User: The target is a MarR family transcriptional regulator from an Erysipelotrichaceae bacterium, and the design is a 71-residue minibinder.

Target: MVDQPLSQQLSMAMDNIKRAQKHMRKVFNTDDKPLFLLMHFDEVAQGGSIKISALKEALGVTAAAATQFVKRLEHFGYVQRELDHSDRRIINVYLSPKGIETVNQTKACFGLALNGLVEDLGQEDTKTLIRLLNKTSIYLEKEFLK

Starting design: MNPSPSELAFALDYILNLIFPDEEYDREYAEEFLEDDEDATEEDIEELAQLLKRSFPGAGEYLARIVRENQ

Predicted starting complex, target first:
Amino acid sequence: MVDQPLSQQLSMAMDNIKRAQKHMRKVFNTDDKPLFLLMHFDEVAQGGSIKISALKEALGVTAAAATQFVKRLEHFGYVQRELDHSDRRIINVYLSPKGIETVNQTKACFGLALNGLVEDLGQEDTKTLIRLLNKTSIYLEKEFLK
Amino acid sequence: MNPSPSELAFALDYILNLIFPDEEYDREYAEEFLEDDEDATEEDIEELAQLLKRSFPGAGEYLARIVRENQ
């Protein structure tokens, strides 16, 4: 019997996860580009209002890219812009009511998705997975500290 | 709450991208996102693609907080 090396088995296991992810995107239409951008906006703006200039810096992109980011989210109804009351040269961007509801619903789904995985793996296997992931993190840190 | 299979799949995909970003996927998305902007440059595409590369310090802590807050 010929077994493949563990390094190759590990590489193939990681590739299997990426393949399943791509399949999920096709079957369930998870490639919802505006929704992915909305969650990123919420994280950067921390649920509040943000000036476009601050958004540009937080995202680390050009002014053109930041403007298109906002235009796309606004087109899908997730954000609104407003001229600053005290300085009309400043544009503030904030979540619309549709954006707020969508963010909250998506965040709730994060918990449900992770709990579903825990339930499928079972407590013992999940604890083992967590332990092995933490050990891998320590190995990576040790490698860079040398 | 009763999420659809599609909503659950999106959440898992988002989580996986935070931990294992798909650089090729991000760039294709950035190109599609900017396709209507005649003034968009290669630099604009690359910068947006890097933004979508969601491996950042504290990603796990962020997810743990979100899960806790939405229990």

How does the design sit on the target?

Model: All the structures and binding changes here come from computer prediction, with nothing measured at the bench. The binder has three helices. Helix 1 lays F10, L12, Y14 and I15 against a largely hydrophobic target surface that includes M24, F36, F110 and L114, while binder D13 forms a salt bridge with target R25. Helix 2 sets F33 against the target's L37, F69 and R72. Helix 3 runs from the target's T62 past H40 and E43 to F110.

User: What does Y62M do to the binder?

Model: Predicted affinity is essentially unchanged, so the starting design stays. Binder Y62, in helix 3, rests against target E43, whereas methionine only grazes it. That suggests the aromatic ring is dispensable in this setting.

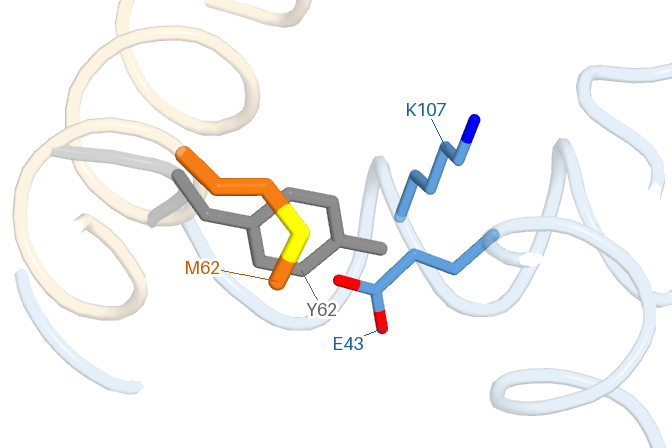
Y62M beside target E43 and K107, with the old side chain in gray, the new one in orange and target residues in blue. Each close-up shows one of several predicted models, with close polar atoms joined by dashes; the description keeps to bonds found in a majority of the models.

User: And L16E/Y62I?

Model: This mutant comes out behind in the prediction and is dropped. Before the changes, binder L16 in helix 1 lies against target Q21, and Y62 against target E43. Afterwards the complex is too uncertain to read contacts from. A charge near the target's hydrophobic I17 and M24 could be costly, as could a beta-branched residue in helix 3, but the two cannot be separated.

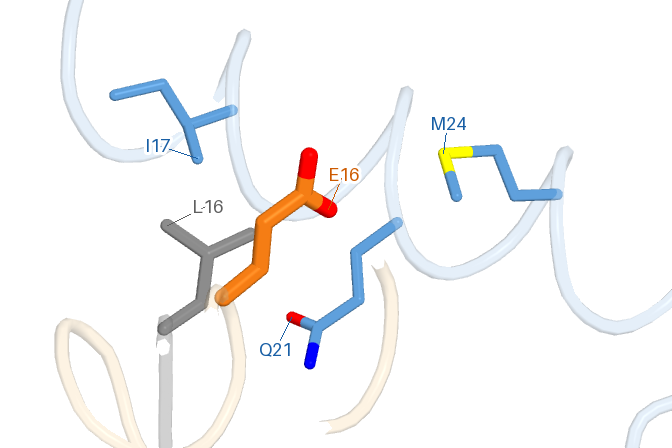
L16E, shown with target I17, Q21 and M24.

User: What about D44T, in helix 3?

Model: Predicted affinity increases, making this the best design so far. The aspartate hydrogen-bonds to target T62. Threonine instead nestles against the target's A64, A65 and Q68 and hydrogen-bonds to Q68. A small, neutral, polar side chain plausibly suits this alanine-lined patch better than a carboxylate. Nearby, binder D37 trades its hydrogen bond to target Q68 for a salt bridge with target K71.

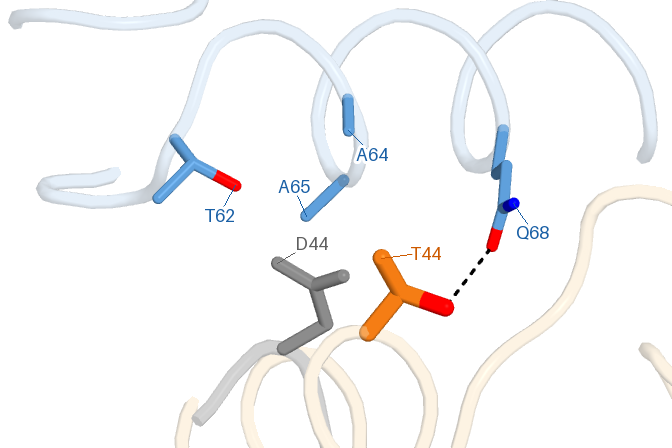
D44T among target T62, A64, A65 and Q68.

User: How does N17Q/T44I compare with that?

Model: It falls behind in the prediction, so N17 and T44 stay. At binder position 17, in helix 1, glutamine does what asparagine does, hydrogen-bonding to target R25 and touching F36. Isoleucine at 44 still meets the target's A64, A65 and Q68 but has no hydroxyl to bond with Q68. The backbone of binder D39 also loses its bond to Q68, although D37 regains one. The missing hydroxyl is a reasonable suspect, but neither change appears alone.

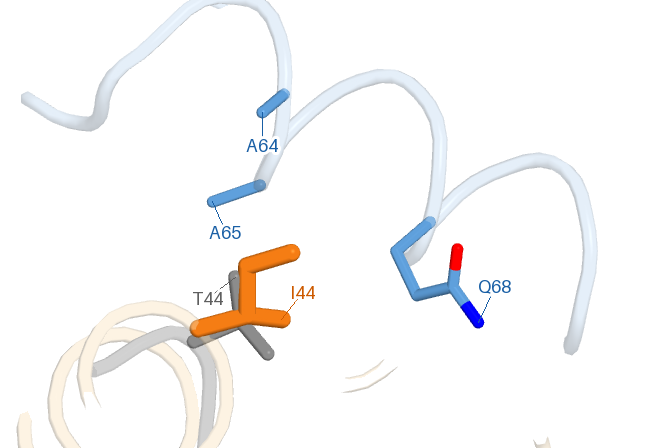
T44I next to target A64, A65 and Q68.

User: What happens with N17M/E32R?

Model: The pair comes out ahead in the prediction, and both changes are carried forward. Methionine at 17 gives up the hydrogen bond to target R25 while staying against F36. In helix 2 of the best design so far, binder E32 sits close to target D31, one negative charge beside another. Arginine turns that into a salt bridge, and binder Y25 gains a hydrogen bond to D31 too. Relieving the repulsion is an appealing explanation, though the credit belongs to the pair.

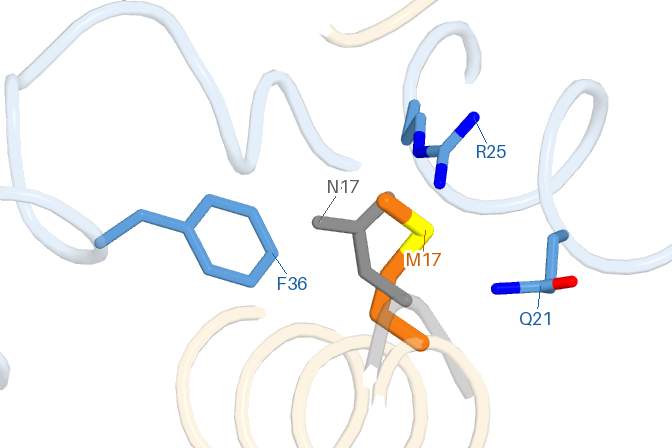
N17M with target Q21, R25 and F36.

User: And S55I?

Model: Predicted affinity rises, and I55 is kept. The serine, in helix 3, makes no lasting contact with the target, while isoleucine reaches the target's H40. The larger nonpolar side chain probably covers surface that serine leaves open. Other contacts shift as well: binder L51 leaves H40, and binder D22 forms salt bridges with target K22 and R25.

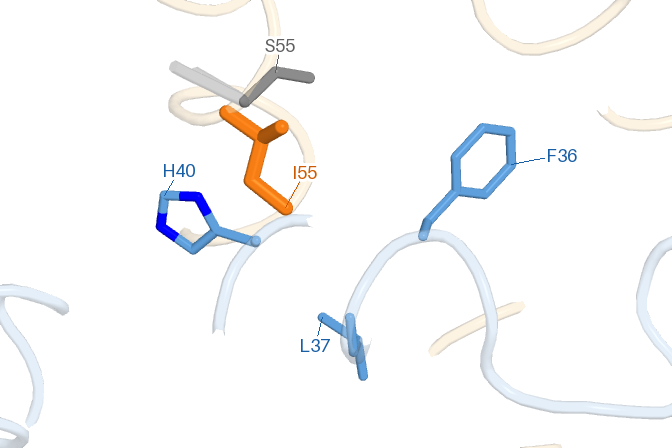
S55I near target F36, L37 and H40.

User: What is the result for L51Q/Y62V?

Model: Predicted affinity decreases sharply, and both helix 3 changes are discarded. Binder L51 lies against the target's L59 and F69. Glutamine keeps L59 and hydrogen-bonds to target H40, but loses F69. Binder Y62 by now touches target M39 and E43 and hydrogen-bonds to D42 and the M39 backbone, and valine holds none of this. Putting an amide on a hydrophobic patch and shortening the side chain at 62 may both contribute.

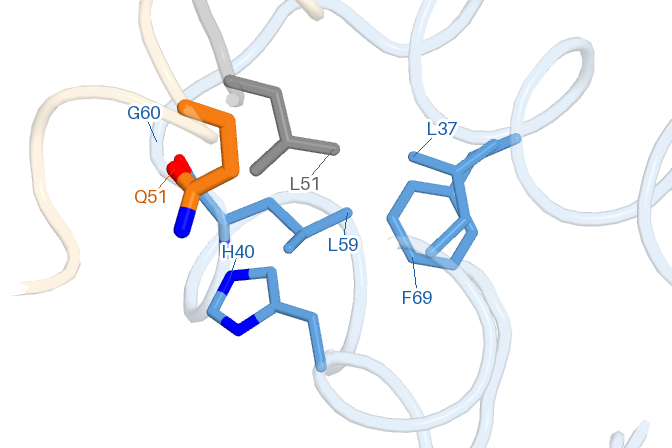
L51Q surrounded by target L37, H40, L59, G60 and F69.

User: What about P57E?

Model: This one comes out ahead in the prediction and becomes the best design so far. Neither residue at this helix 3 position has a stable contact with the target, and a few contacts elsewhere disappear, including binder M17 with target F36. The contacts therefore don't explain the gain. Proline lacks a backbone amide hydrogen, so replacing it may help the helix form.

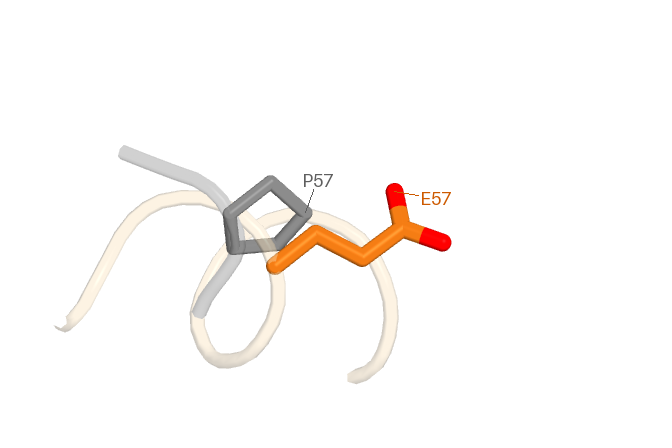
P57E, with no target residue near enough to draw.

User: How does D26R fare?

Model: Predicted affinity goes down, so D26 stays. This helix 2 position does not engage the target as either aspartate or arginine. Binder D22 even recovers a salt bridge with target R25, so the contacts offer no reason for the loss. Reversing the charge might disturb the binder's own structure.

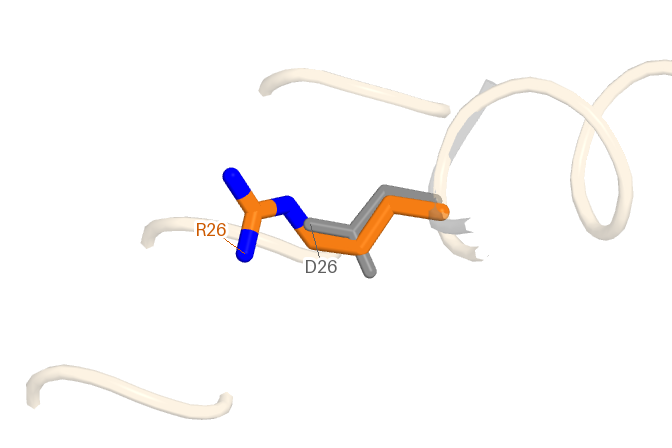
D26R, which has no target residue close enough to show.

User: And D26H/Y62L?

Model: The mutant lands far behind in the prediction and is set aside. Histidine at binder position 26 stays clear of the target, and leucine at 62 rests on target E43 as tyrosine does, so the contacts hardly account for so large a drop. Both replacements of D26 appear in mutants that fall behind, which hints that the aspartate matters, but leucine could share the blame.

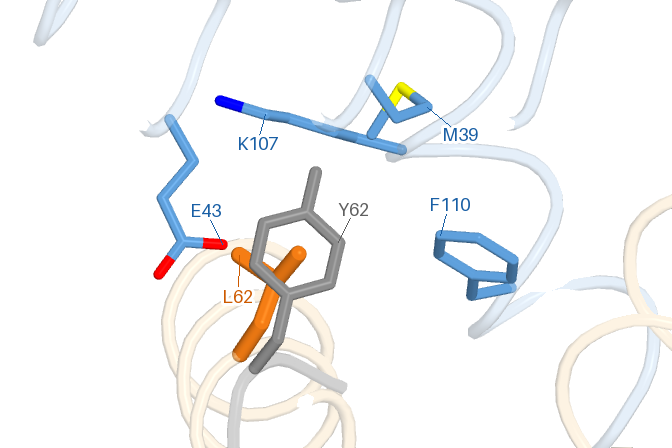
Y62L alongside target M39, E43, K107 and F110.

User: What does F10Q do?

Model: It decreases predicted affinity, and the phenylalanine is retained. Binder F10, in helix 1, fits among the target's T30, L35, F36 and T106. Glutamine keeps T30 and L35 but loses the other two. Binder Y25 and L52 pick up contact with target F36, apparently without compensating. This pocket seems to prefer a large hydrophobic ring to a polar amide.

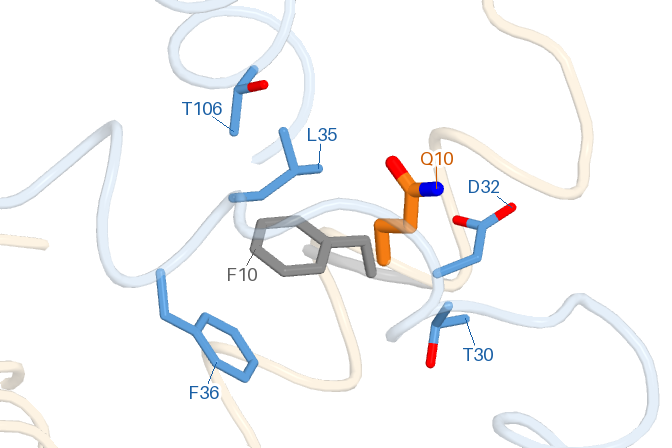
F10Q with target T30, D32, L35, F36 and T106.

User: What about L48E?

Model: The prediction puts it behind the best design so far, which keeps L48. This helix 3 leucine only brushes the target's A65 and F69. Glutamate touches target L37, hydrogen-bonds to Q68 and forms a salt bridge with R72. However, binder Y29 and F33 both lose target L37, and F33 also loses F69. The new polar bonds probably don't repay the cost of tucking a charge into that hydrophobic cluster and disrupting it.

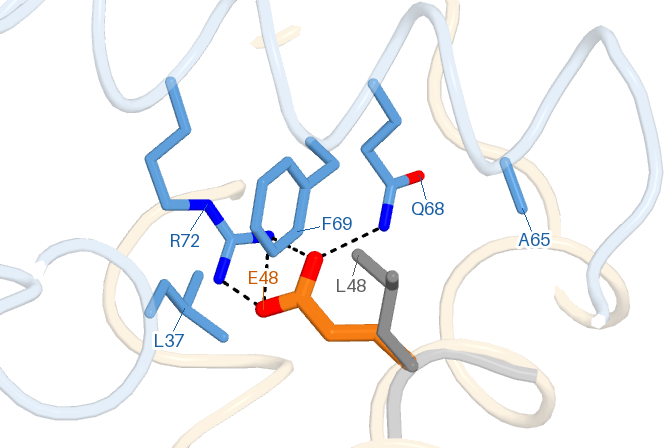
L48E amid target L37, A65, Q68, F69 and R72.

User: And R68E?

Model: Predicted affinity holds about level, so the change is not adopted. Binder position 68, late in helix 3, has no persistent target contact with either charge, which fits its tolerance of the reversal.

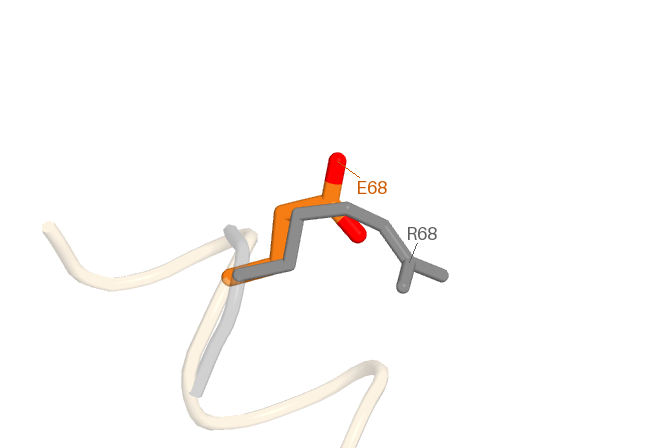
R68E, with no target residue within drawing range.

User: What happens with M1S?

Model: There is no real difference in the prediction, and M1 stays. The methionine, on the binder's N-terminal loop, lies across the target's Q105, A108 and L112, while serine just skims Q105. Those contacts seem to add little, perhaps because a chain end is mobile.

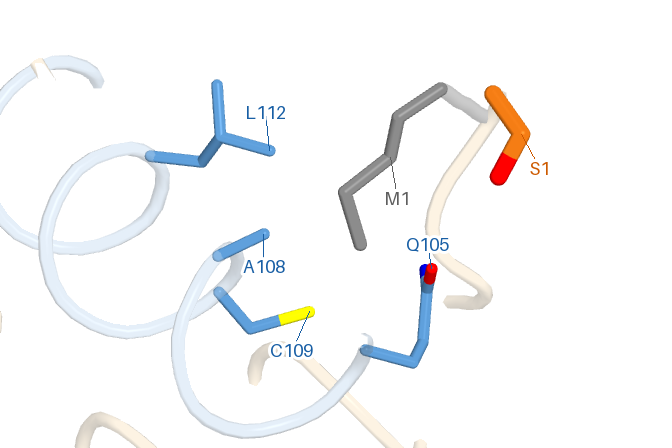
M1S near target Q105, A108, C109 and L112.

User: How about T44S?

Model: It comes out about even in the prediction, so T44 remains. Serine gives up threonine's close fit against the target's A64, A65 and Q68 but keeps the hydrogen bond to Q68. Isoleucine does the reverse, in a two-change mutant that falls behind. Together they suggest that the hydroxyl matters more here than the methyl group.

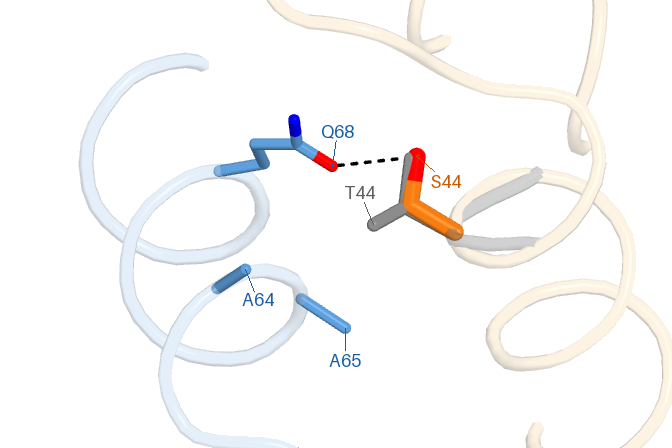
T44S beside target A64, A65 and Q68.

User: And L18V/A59G?

Model: Predicted affinity increases, and both changes are kept. Binder positions 18, in helix 1, and 59, in helix 3, have no regular contact with the target before or after. The only interface difference is a lost salt bridge between binder D22 and target K22, which does not explain a gain. Smaller side chains might let the helices settle differently, but neither change can be singled out.

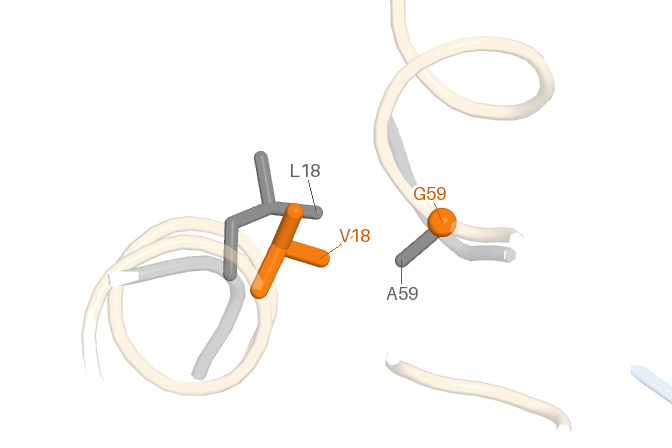
L18V/A59G, with no target residue close enough to appear.

User: Which design is best overall?

Model: The one carrying N17M/L18V/E32R/D44T/S55I/P57E/A59G. It comes out far ahead of the start in the prediction, with a confidently modelled interface.

Final design: MNPSPSELAFALDYILMVIFPDEEYDREYAERFLEDDEDATEETIEELAQLLKRIFEGGGEYLARIVRENQ

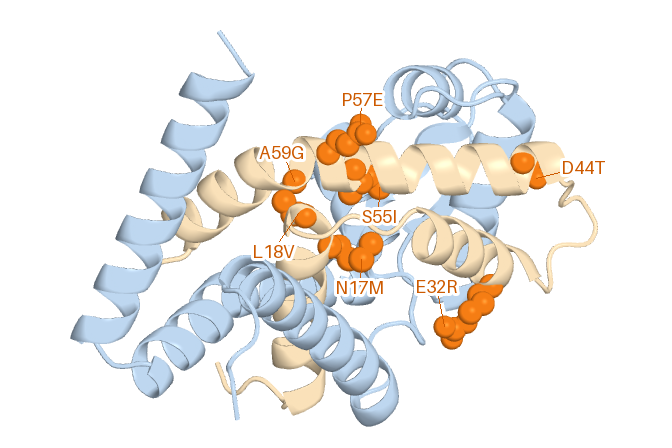
The whole final complex, with the target in pale blue, the binder in pale orange and side chains that differ from the start as orange spheres.

User: What does this target want from a binder?

Model: The predictions favor a broad hydrophobic interface edged with matched polar groups. They favor a large nonpolar side chain at binder position 10, against target L35 and F36, and isoleucine at 55, against H40. Binder F33 and L51 cover the target's L37, L59 and F69 region, with the neutral L48 beside them. Binder L8, L12, Y14, L63 and I66 also line the modelled interface, though no mutant tests them.

At the edges, the predictions favor threonine or serine at binder position 44 to bond with target Q68. Arginine at 32 complements target D31, although its evidence comes from a paired change. Away from the target, they favor glutamate over proline at 57, aspartate at 26, and V18 with G59, for reasons the contacts don't reveal. Binder positions 1 and 68 look tolerant.

They disfavor glutamine at binder position 10 and glutamate at 48, even though the latter gains a salt bridge. With less certainty, since these changes come in pairs, they also argue against polar replacements for L16 and L51 and branched aliphatic residues in place of Y62.